Target, a CARD domain-containing protein from Caenogastropoda (possibly one domain of a longer chain): MAGTGVWIRLLERHRARLTKDPDMNRVVPKLIKRGFFSNVEERQLASVPDASERTDLVLDKLSRDPDAFRGFCMTLEECAPHLLTELLFDRGGKNSFTF
Starting binder, a nanobody: EVQLVESGGGLVQAGGFLRLSCELRGSFGDIVVMAWFRQAPGKEREFVAGMTWRTGYIEFVKGRFTISRDNAKSTVYLQMSSLKPEDTAIYFCARVDLDLGSSSIEVEEYWGRGTQVTVSS

Predicted structure:
């Protein structure tokens, strides 16, 4: 199974910065509205008061659900496109290019 | 087969202007991002400008450089103005496609060969 592709590695390399990025506070609610999360998952996320921790749980979901990852990329393209380009070109914040 | 064909580099005087072109050949993925990078001798490659192909969002580090596209020609441009000697570098067109297939997600990265820009004082 080729499910451990580049996109999982990209998420892991960018996890720390994504969980701390204020733009994710705008991205996460829109992603949830796209319907990739079950009612149980949505309730779990709603019970987490810390935005960074909530984002971290979302990234865990993205790592194991290709449809959710698709929705994430579409959401980034819509409302935080700079994050999309940074992620796909694997740009580590402002400091380096890993390719 | 995806190919990026760059052109438009050259020697230009400080304060001058150049327009770099990157012709995109082949099919497009479901999500496509484009960027221009540059690399001066002895320095790390750095992001200059980027674009989301479908939605047309643009991003650039310097106001003197603007990315744009011509969909009819499948071409991405870097418009460079008020050039300075420090802008001397090889400029690369880059593209990442995200193919959202039914069973897996494919991330495909493409780079052009680069085009030299030399700005004399």
């Amino acid at each position: 199974m080729a499910g451990t592709g580049v996109w999982i590695r990209l998420l892991e390399r960018h996890r720390a910065r994504l969980t701390k990025d204020p733009d994710m506070n705008r991205v996460v609610p829109k992603l949830i509205k796209r319907g990739f999360f079950s009612n149980v998952e949505e309730r779990q996320l709603a019970s987490v008061p810390d935005a960074s921790e909530r984002t971290d749980l979302v990234l865990d979901k993205l790592s194991r659900d290709p449809d959710a990852f698709r929705g994430f990329c579409m959401t980034l393209e819509e409302c935080a496109p700079h994050l999309l380009t940074e992620l796909l070109f694997d740009r580590g914040g402002k400091n380096s290019f890993t390719f | 087969e995806v190919q990026l064909v760059e052109s438009g580099g050259g020697l230009v005087q400080a304060g001058g202007f150049l327009r770099l072109s990157c012709e995109l050949r082949g099919s497009f993925g479901d999500i496509v991002v484009m960027a221009w990078f540059r690399q001066a001798p002895g320095k790390e490659r750095e992001f200059v400008a980027g674009m989301t192909w479908r939605t047309g969002y643009i991003e650039f580090v310097k106001g003197r450089f603007t990315i744009s596209r011509d969909n009819a020609k499948s071409t991405v441009y870097l418009q460079m103005s008020s050039l300075k000697p420090e802008d001397t570098a090889i400029y690369f067109c880059a593209r990442v496609d995200l193919d959202l297939g039914s069973s897996s997600i494919e991330v495909e990265e493409y780079w052009g060969r680069g085009t030299q820009v030399t700005v004399s004082s």

Residues are numbered straight along each chain as shown, not by an antibody scheme. Every structure and every verdict on binding here is computed; none of it has been measured.

The binder sits on a helical face of the target with a greasy centre and a charged rim. L84, L88 and F89 of the target form one hydrophobic patch, and F69 and C73 lie beside it. W7, P66 and V6 offer a further nonpolar surface. Around these sit the target's charges: R70 and R91 are basic, while E77, E78 and E86 are acidic.

In the starting model, binder residues V33, A35 and V96 cover the patch around target F89. The long third loop (CDR3) sends L98 to target F69 and C73, I105 to W7, P66 and F69, and V107 to V6. The second loop (CDR2) works the rim, with T52 and T55 against target E77, Y57 on P81 and H82, and E59 near T85 and E86.

Each mutant below is compared with the template, the best design so far. At first, that is the starting binder.

Mutant 1: Y57W and E59D

The predicted interface of the Y57W, E59D mutant is likely equal to that of the template, which stays unchanged. Both mutations are in CDR2. Y57 lies on target P81 and H82; W57 keeps P81 but loses H82. E59 touches H82, hydrogen-bonds to T85 and sits close to the like-charged E86. D59 keeps the bond and the awkward neighbour, and adds a salt bridge with target R91. The shorter acid retains the negative charge, which may be why the change is tolerated.

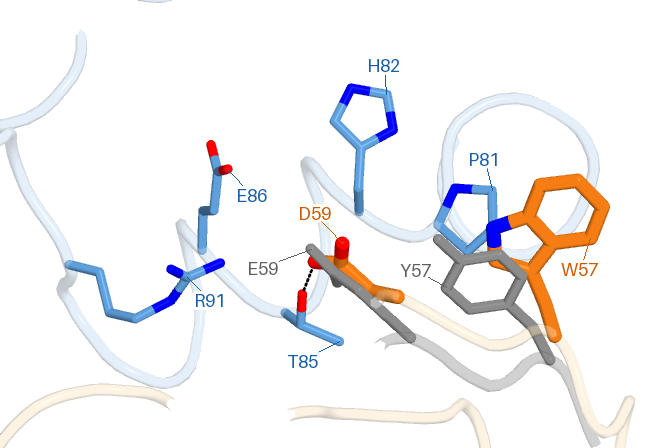
Y57W and E59D in the binder, with the old side chains in gray, the new ones in orange and target residues P81, H82, T85, E86 and R91 in blue. These views use one predicted model apiece and draw its polar contacts as dashes; the discussion ignores those that don't recur across predictions.

Mutant 2: T55R and S104W

Should the binder carry T55R and S104W, its affinity for the target is predicted to hold steady, so the template is kept. In CDR2, T55 rests against target E77, and R55 extends that contact to E78. In CDR3, S104 only grazes target R70, and W104 finds no lasting partner. The backbone hydrogen bond from binder L100 to target R70 also disappears. A basic side chain suits an acidic rim, but any benefit from R55 could be offset by the losses in CDR3.

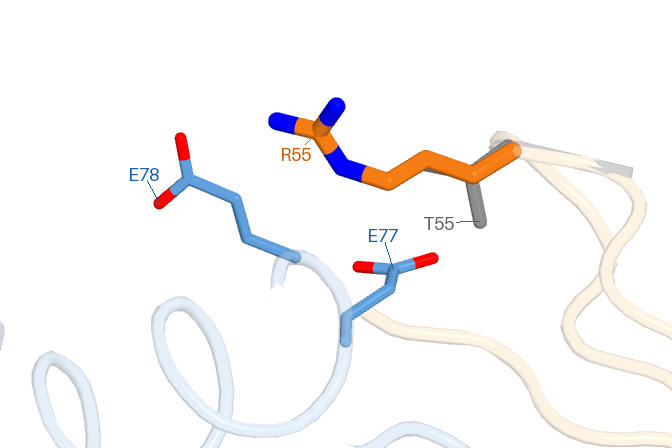
T55R in the binder, beside target residues E77 and E78.

Mutant 3: V96Y and V107T

Bearing V96Y and V107T, the binder is predicted to bind the target far less strongly, and the template stays. Both positions are in CDR3. V96 lies against target L88 and F89, while V107 covers V6. With Y96 and T107 together, the model cannot settle on a reliable placement, so there are no new contacts to interpret. Both mutations bring a polar hydroxyl to a nonpolar surface, a plausible source of trouble, though the pair does not show which one matters more.

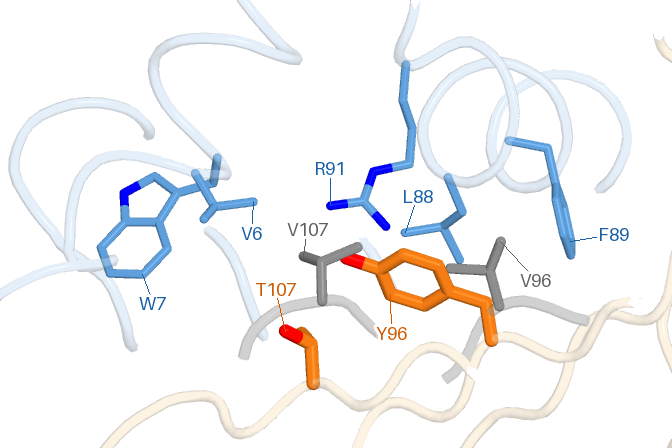
V96Y and V107T in the binder, with target residues V6, W7, L88, F89 and R91.

Mutant 4: E59R and L98R

Carrying E59R and L98R, the binder is predicted to bind much worse than the template, which is retained. E59 touches target H82, hydrogen-bonds to T85 and lies near E86. L98, in CDR3, packs against target F69 and C73. The double mutant has no dependable predicted placement. Putting a charged arginine where L98 meets a greasy surface is probably costly, but E59R changes at the same time and may share the blame.

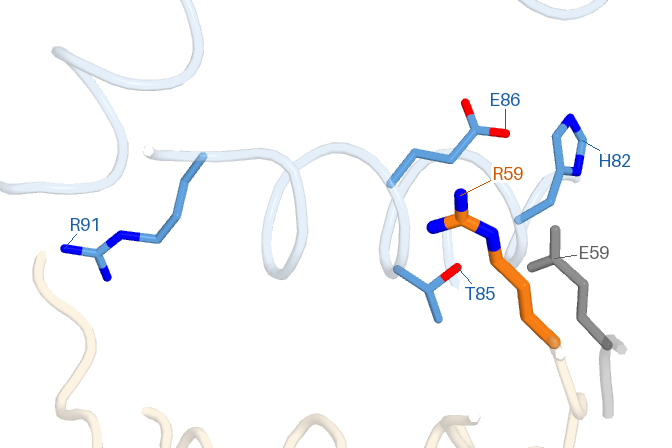
E59R in the binder, with target residues H82, T85, E86 and R91.

Mutant 5: R54N and V96L

Once R54N and V96L are in the sequence, predicted affinity is lower, and the template does not change. R54 in CDR2 merely brushes target E77, whereas N54 hydrogen-bonds to it. V96 sits on target L88 and F89; L96 keeps L88 but trades F89 for F97 and F99. The whole binder shifts: V33 loses target L84 and T85, and F37 moves from F89 to S96. I31 gains L84 and A35 gains F97. The larger leucine may disturb the fit around F89, though R54N is not ruled out as a cause.

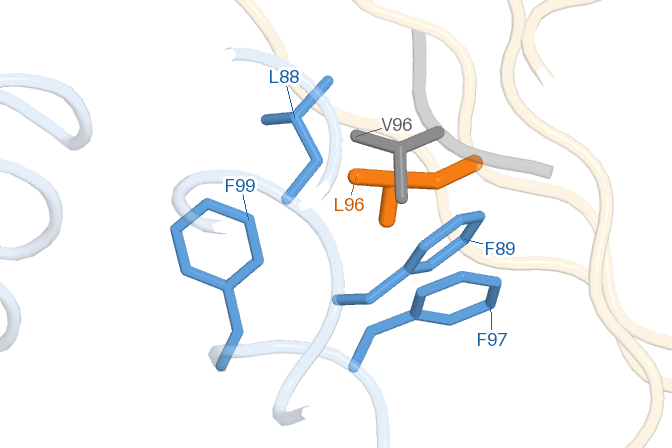
V96L in the binder, with target residues L88, F89, F97 and F99.

Mutant 6: M34F and Y57S

With M34F and Y57S, the predicted affinity of the binder for the target stays where it was, as does the template. M34, in the first loop (CDR1), makes only slight contact with target F89, and F34 does no more. Y57 covers target P81 and H82, while the much smaller S57 keeps only P81. Losing the aromatic ring has no visible net cost here, which suggests that the contact with H82 contributes little.

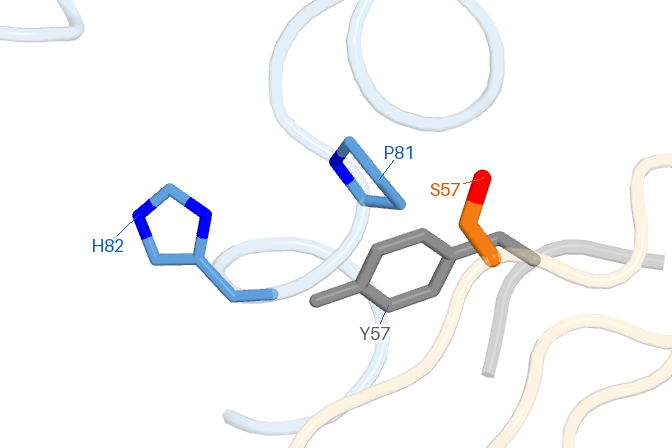
Y57S in the binder, beside target residues P81 and H82.

Mutant 7: I105V

The predicted interface of the I105V mutant is likely better than that of the template, so V105 is carried forward. This CDR3 residue touches target W7, P66 and F69 both before and after. Elsewhere, binder V32 gains target L84 and L88, and T52 gains P81, while I31 loses C73 and L100 loses its backbone hydrogen bond to R70. Valine is smaller than isoleucine but just as nonpolar, so it may fit this pocket with less strain. The contacts alone do not settle the reason.

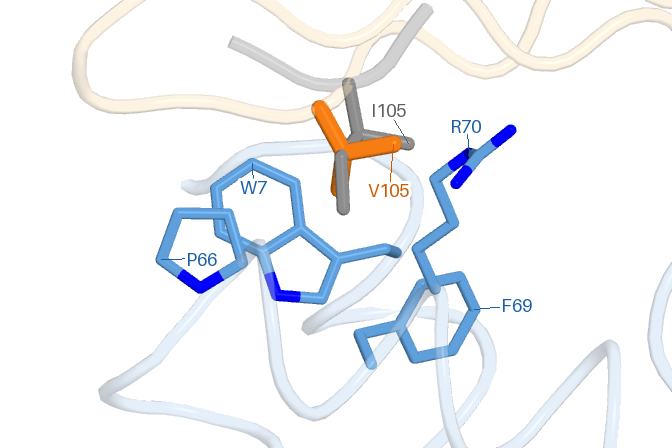
I105V in the binder, with target residues W7, P66, F69 and R70.

Mutant 8: E59L

Should the binder carry E59L, its affinity for the target is predicted to fall sharply, and the template with V105 remains. In that template, E59 hydrogen-bonds to target T85, forms a salt bridge with R91 and still lies close to E86. With L59, no trustworthy placement emerges. This mutation stands alone, so the predicted loss belongs to it. Leucine can supply neither the charge nor the hydrogen bond, which probably matters more than removing the repulsion from E86.

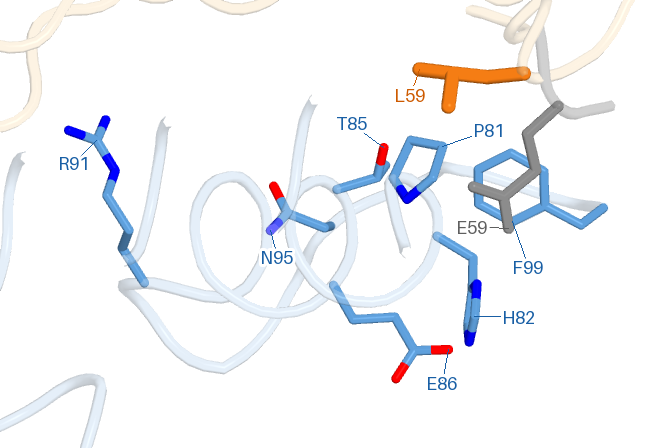
E59L in the binder, with target residues P81, H82, T85, E86, R91, N95 and F99.

Mutant 9: L100V and S103G

Bearing L100V and S103G, the binder is predicted to bind the target more strongly, and both mutations join the template. V100 keeps L100's contacts with target P66 and R70. G103, like S103, touches P66 only lightly, and now grazes W7 too. Binder D30 gains a salt bridge with target R70, and I31 regains C73, while V32 loses L84 and L88 and T52 loses P81. The new pairing of opposite charges may help, but the two mutations cannot be credited separately.

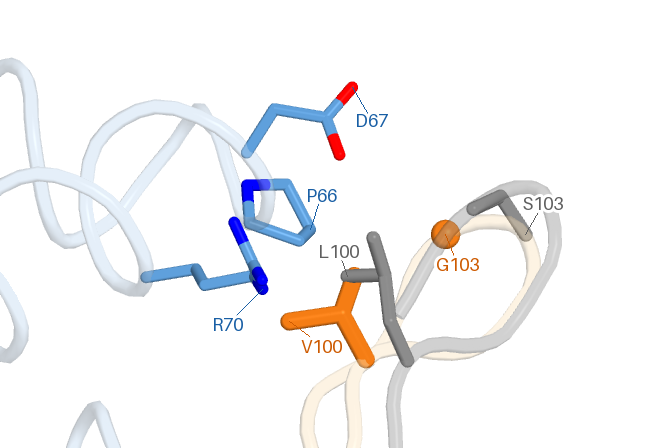
L100V and S103G in the binder, with target residues P66, D67 and R70.

Mutant 10: T55D and V107I

Carrying T55D and V107I, the binder is predicted to bind better than the template, and the pair is carried forward. T55 packs against target E77, but D55 makes no lasting contact. V107 and I107 both rest on target V6. Binder S104 loses its contact with W7. Isoleucine offers V6 a larger nonpolar side chain, which may help; the contacts give no clear account of what D55 adds, and the pair leaves its share open.

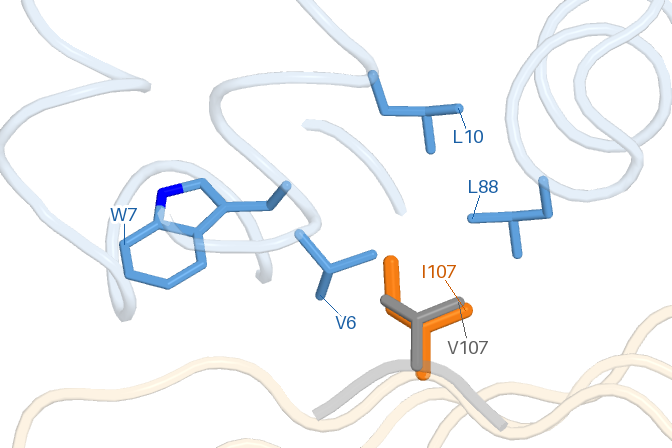
V107I in the binder, with target residues V6, W7, L10 and L88.

Mutant 11: S104A and V105T

Once S104A and V105T are in the sequence, predicted affinity is much lower, so the template stands. A104 packs on target W7, where S104 only skims W7 and P66. T105 keeps W7 and F69, and its side chain hydrogen-bonds to the backbone of P66 in place of packing there. Binder D30 loses its salt bridge with target R70, and I31 loses C73. V32 gains L88, F37 gains N95, and R45 hydrogen-bonds to N95. Threonine is close to valine in size but polar, so polarity in this nonpolar pocket is a likely problem, with S104A a possible contributor.

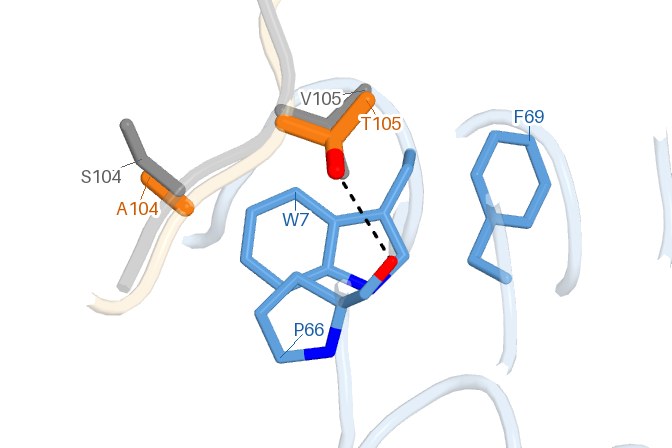
S104A and V105T in the binder, with target residues W7, P66 and F69.

Mutant 12: R54Q and I107M

With R54Q and I107M, the affinity of the binder for the target is predicted to stay where it was, and the template is unchanged. R54 now forms salt bridges with target E77 and E78; Q54 has only a backbone hydrogen bond to E77. M107 keeps V6 and also reaches L10 and L88. Binder T52 and the backbone of D55 gain hydrogen bonds to E77, though D55's negative charge also comes close to that acid. I31 loses M74. The lost charge pairing may be offset by the added contacts, but the pair cannot confirm it.

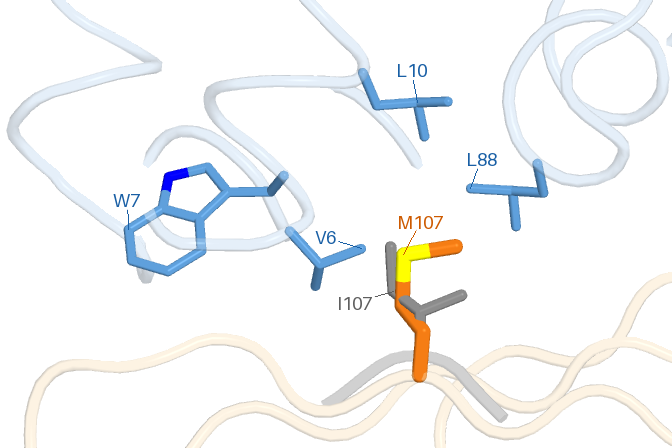
I107M in the binder, with target residues V6, W7, L10 and L88.

Mutant 13: D30S

The predicted interface of the D30S mutant is likely worse than that of the template, which keeps D30. In CDR1, D30 packs against target R70 and forms a salt bridge with it. S30 barely reaches that arginine and has no charge to offer. Binder L98 gains a contact with target L88, but this does not make up the difference. Since D30S is the only mutation, the result suggests that the acidic partner for R70 is useful.

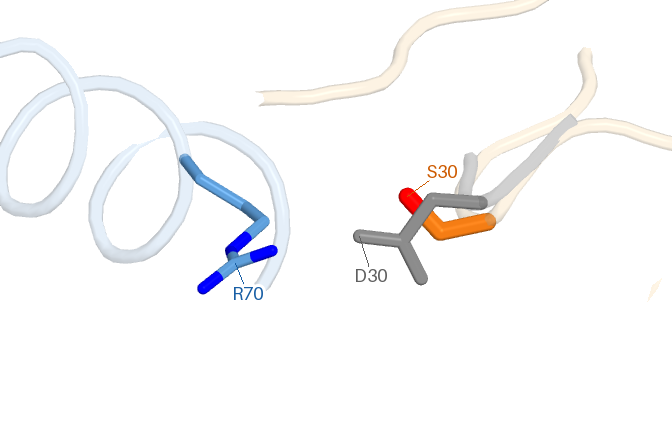
D30S in the binder, beside target residue R70.

Mutant 14: V105L

Should the binder carry V105L, its affinity for the target is predicted to fall, so V105 stays in the template. L105 still touches target W7, P66 and F69. Binder L98 gains C73, while V100 loses P66. Leucine is as greasy as valine but bulkier, so size is the likelier difficulty. That reading agrees with the earlier I105V result.

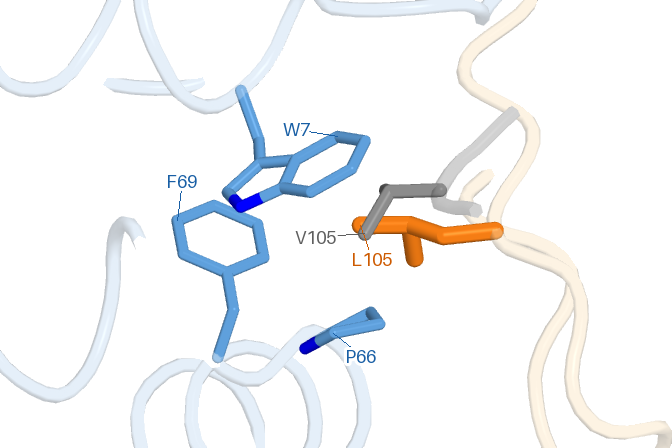
V105L in the binder, with target residues W7, P66 and F69.

Mutant 15: A35N

Bearing the A35N substitution, the binder is predicted to bind the target less strongly, and the template keeps A35. This CDR1 position lies against target F89 with either residue, so the contacts do not explain the drop. Asparagine is larger and polar, and either property may be unwelcome beside an aromatic ring.

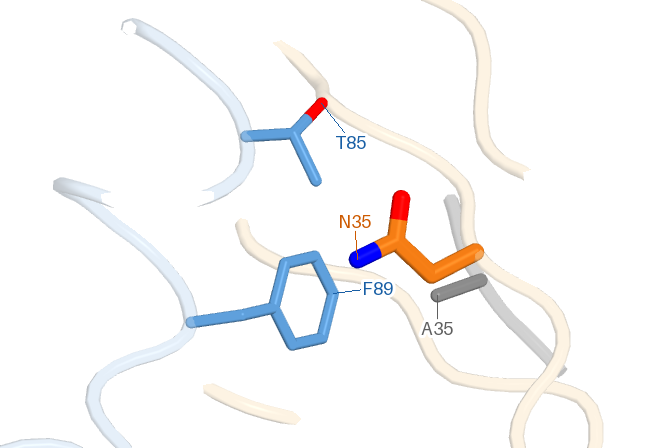
A35N in the binder, with target residues T85 and F89.

Mutant 16: A94P

Carrying A94P, the binder is predicted to bind like the template, which does not change. Both A94 and P94, at the start of CDR3, pack on target F89. The backbone of D55 gains a hydrogen bond to target E77, and S104 touches W7, without a clear net benefit. Proline is still small and nonpolar, which may be why this spot accepts it.

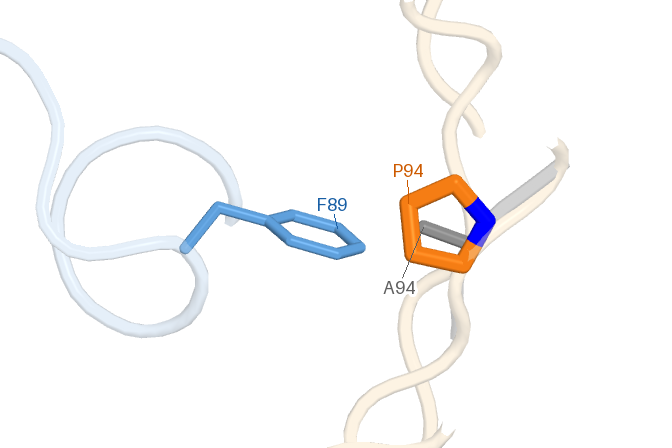
A94P in the binder, beside target residue F89.

Mutant 17: V96L and V105M

Once V96L and V105M are in the sequence, predicted affinity is far lower, and the template is retained. L96 holds the same target residues as V96, L88 and F89. M105 keeps W7 and F69 but exchanges P66 for R70. Binder L98 moves from F69 to C73, V100 loses P66, and I31 loses M74. Two larger side chains in CDR3 may crowd the interface, though their effects cannot be separated.

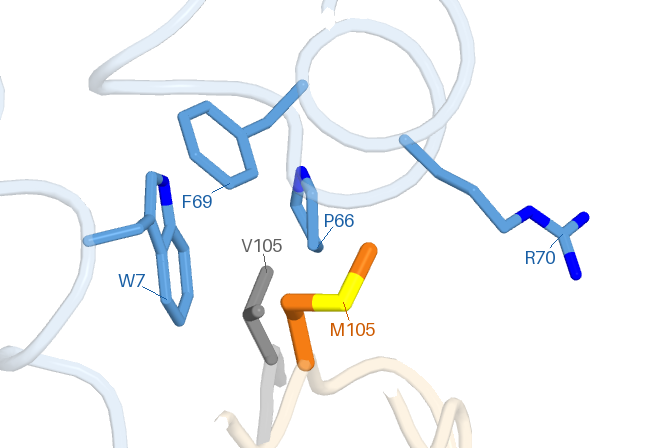
V105M in the binder, with target residues W7, P66, F69 and R70.

The best design overall

The best design is the template after mutant 10. It carries T55D, L100V, S103G, I105V and V107I, and is predicted to bind far better than the starting binder.

Final binder: EVQLVESGGGLVQAGGFLRLSCELRGSFGDIVVMAWFRQAPGKEREFVAGMTWRDGYIEFVKGRFTISRDNAKSTVYLQMSSLKPEDTAIYFCARVDLDVGSGSVEIEEYWGRGTQVTVSS

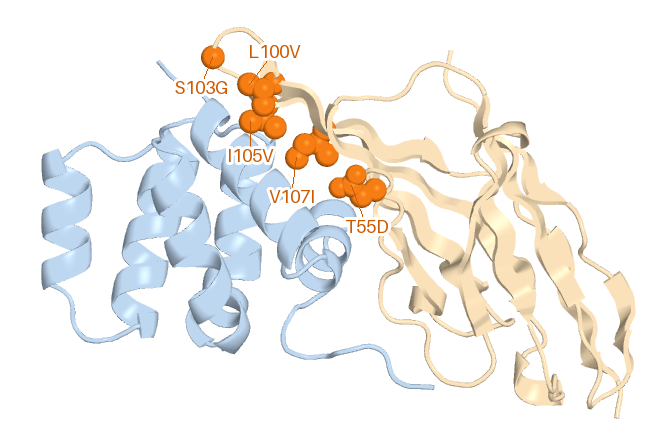
The whole final complex, with the target in pale blue, the binder in pale orange and the side chains that differ from the start as orange spheres.

What this target wants from a binder

The predictions favor a compact, nonpolar CDR3. Position 105, facing target W7, P66 and F69, is the clearest case: valine does better than isoleucine or leucine when each is tested alone. Threonine and methionine also appear in much weaker mutants, though each has a companion mutation. At 96, against target L88 and F89, valine is the safest choice; tyrosine and leucine occur only in weaker pairs. Position 107, over target V6, favors a nonpolar side chain. Isoleucine belongs to an improved pair and methionine to a neutral one, while threonine belongs to a failing pair.

Near target F89, the predictions favor keeping A35 small and nonpolar, while 94 accepts alanine or proline. Valine at 100 and glycine at 103 work well together, but their separate value is unknown. L98 is best left nonpolar, with the caution that its only replacement, arginine, came alongside E59R.

Charge matters at selected points. D30 suits target R70, and replacing it with serine alone weakens the prediction. An acid is favored at 59: aspartate is tolerated, while leucine alone is very damaging. The final model shows E59 close to target E86 without its earlier favorable partners, so its role is not fully explained. R54 can pair with target E77 and E78, but glutamine in a neutral pair suggests that this charge is not indispensable.

Position 57 looks forgiving, since tryptophan and serine both appear in neutral pairs. Position 55 is harder to read: arginine is neutral and aspartate is part of an improvement, each with a partner. Above all, the predictions advise against bulk or polarity at 105, and against giving up the acids at 30 and 59.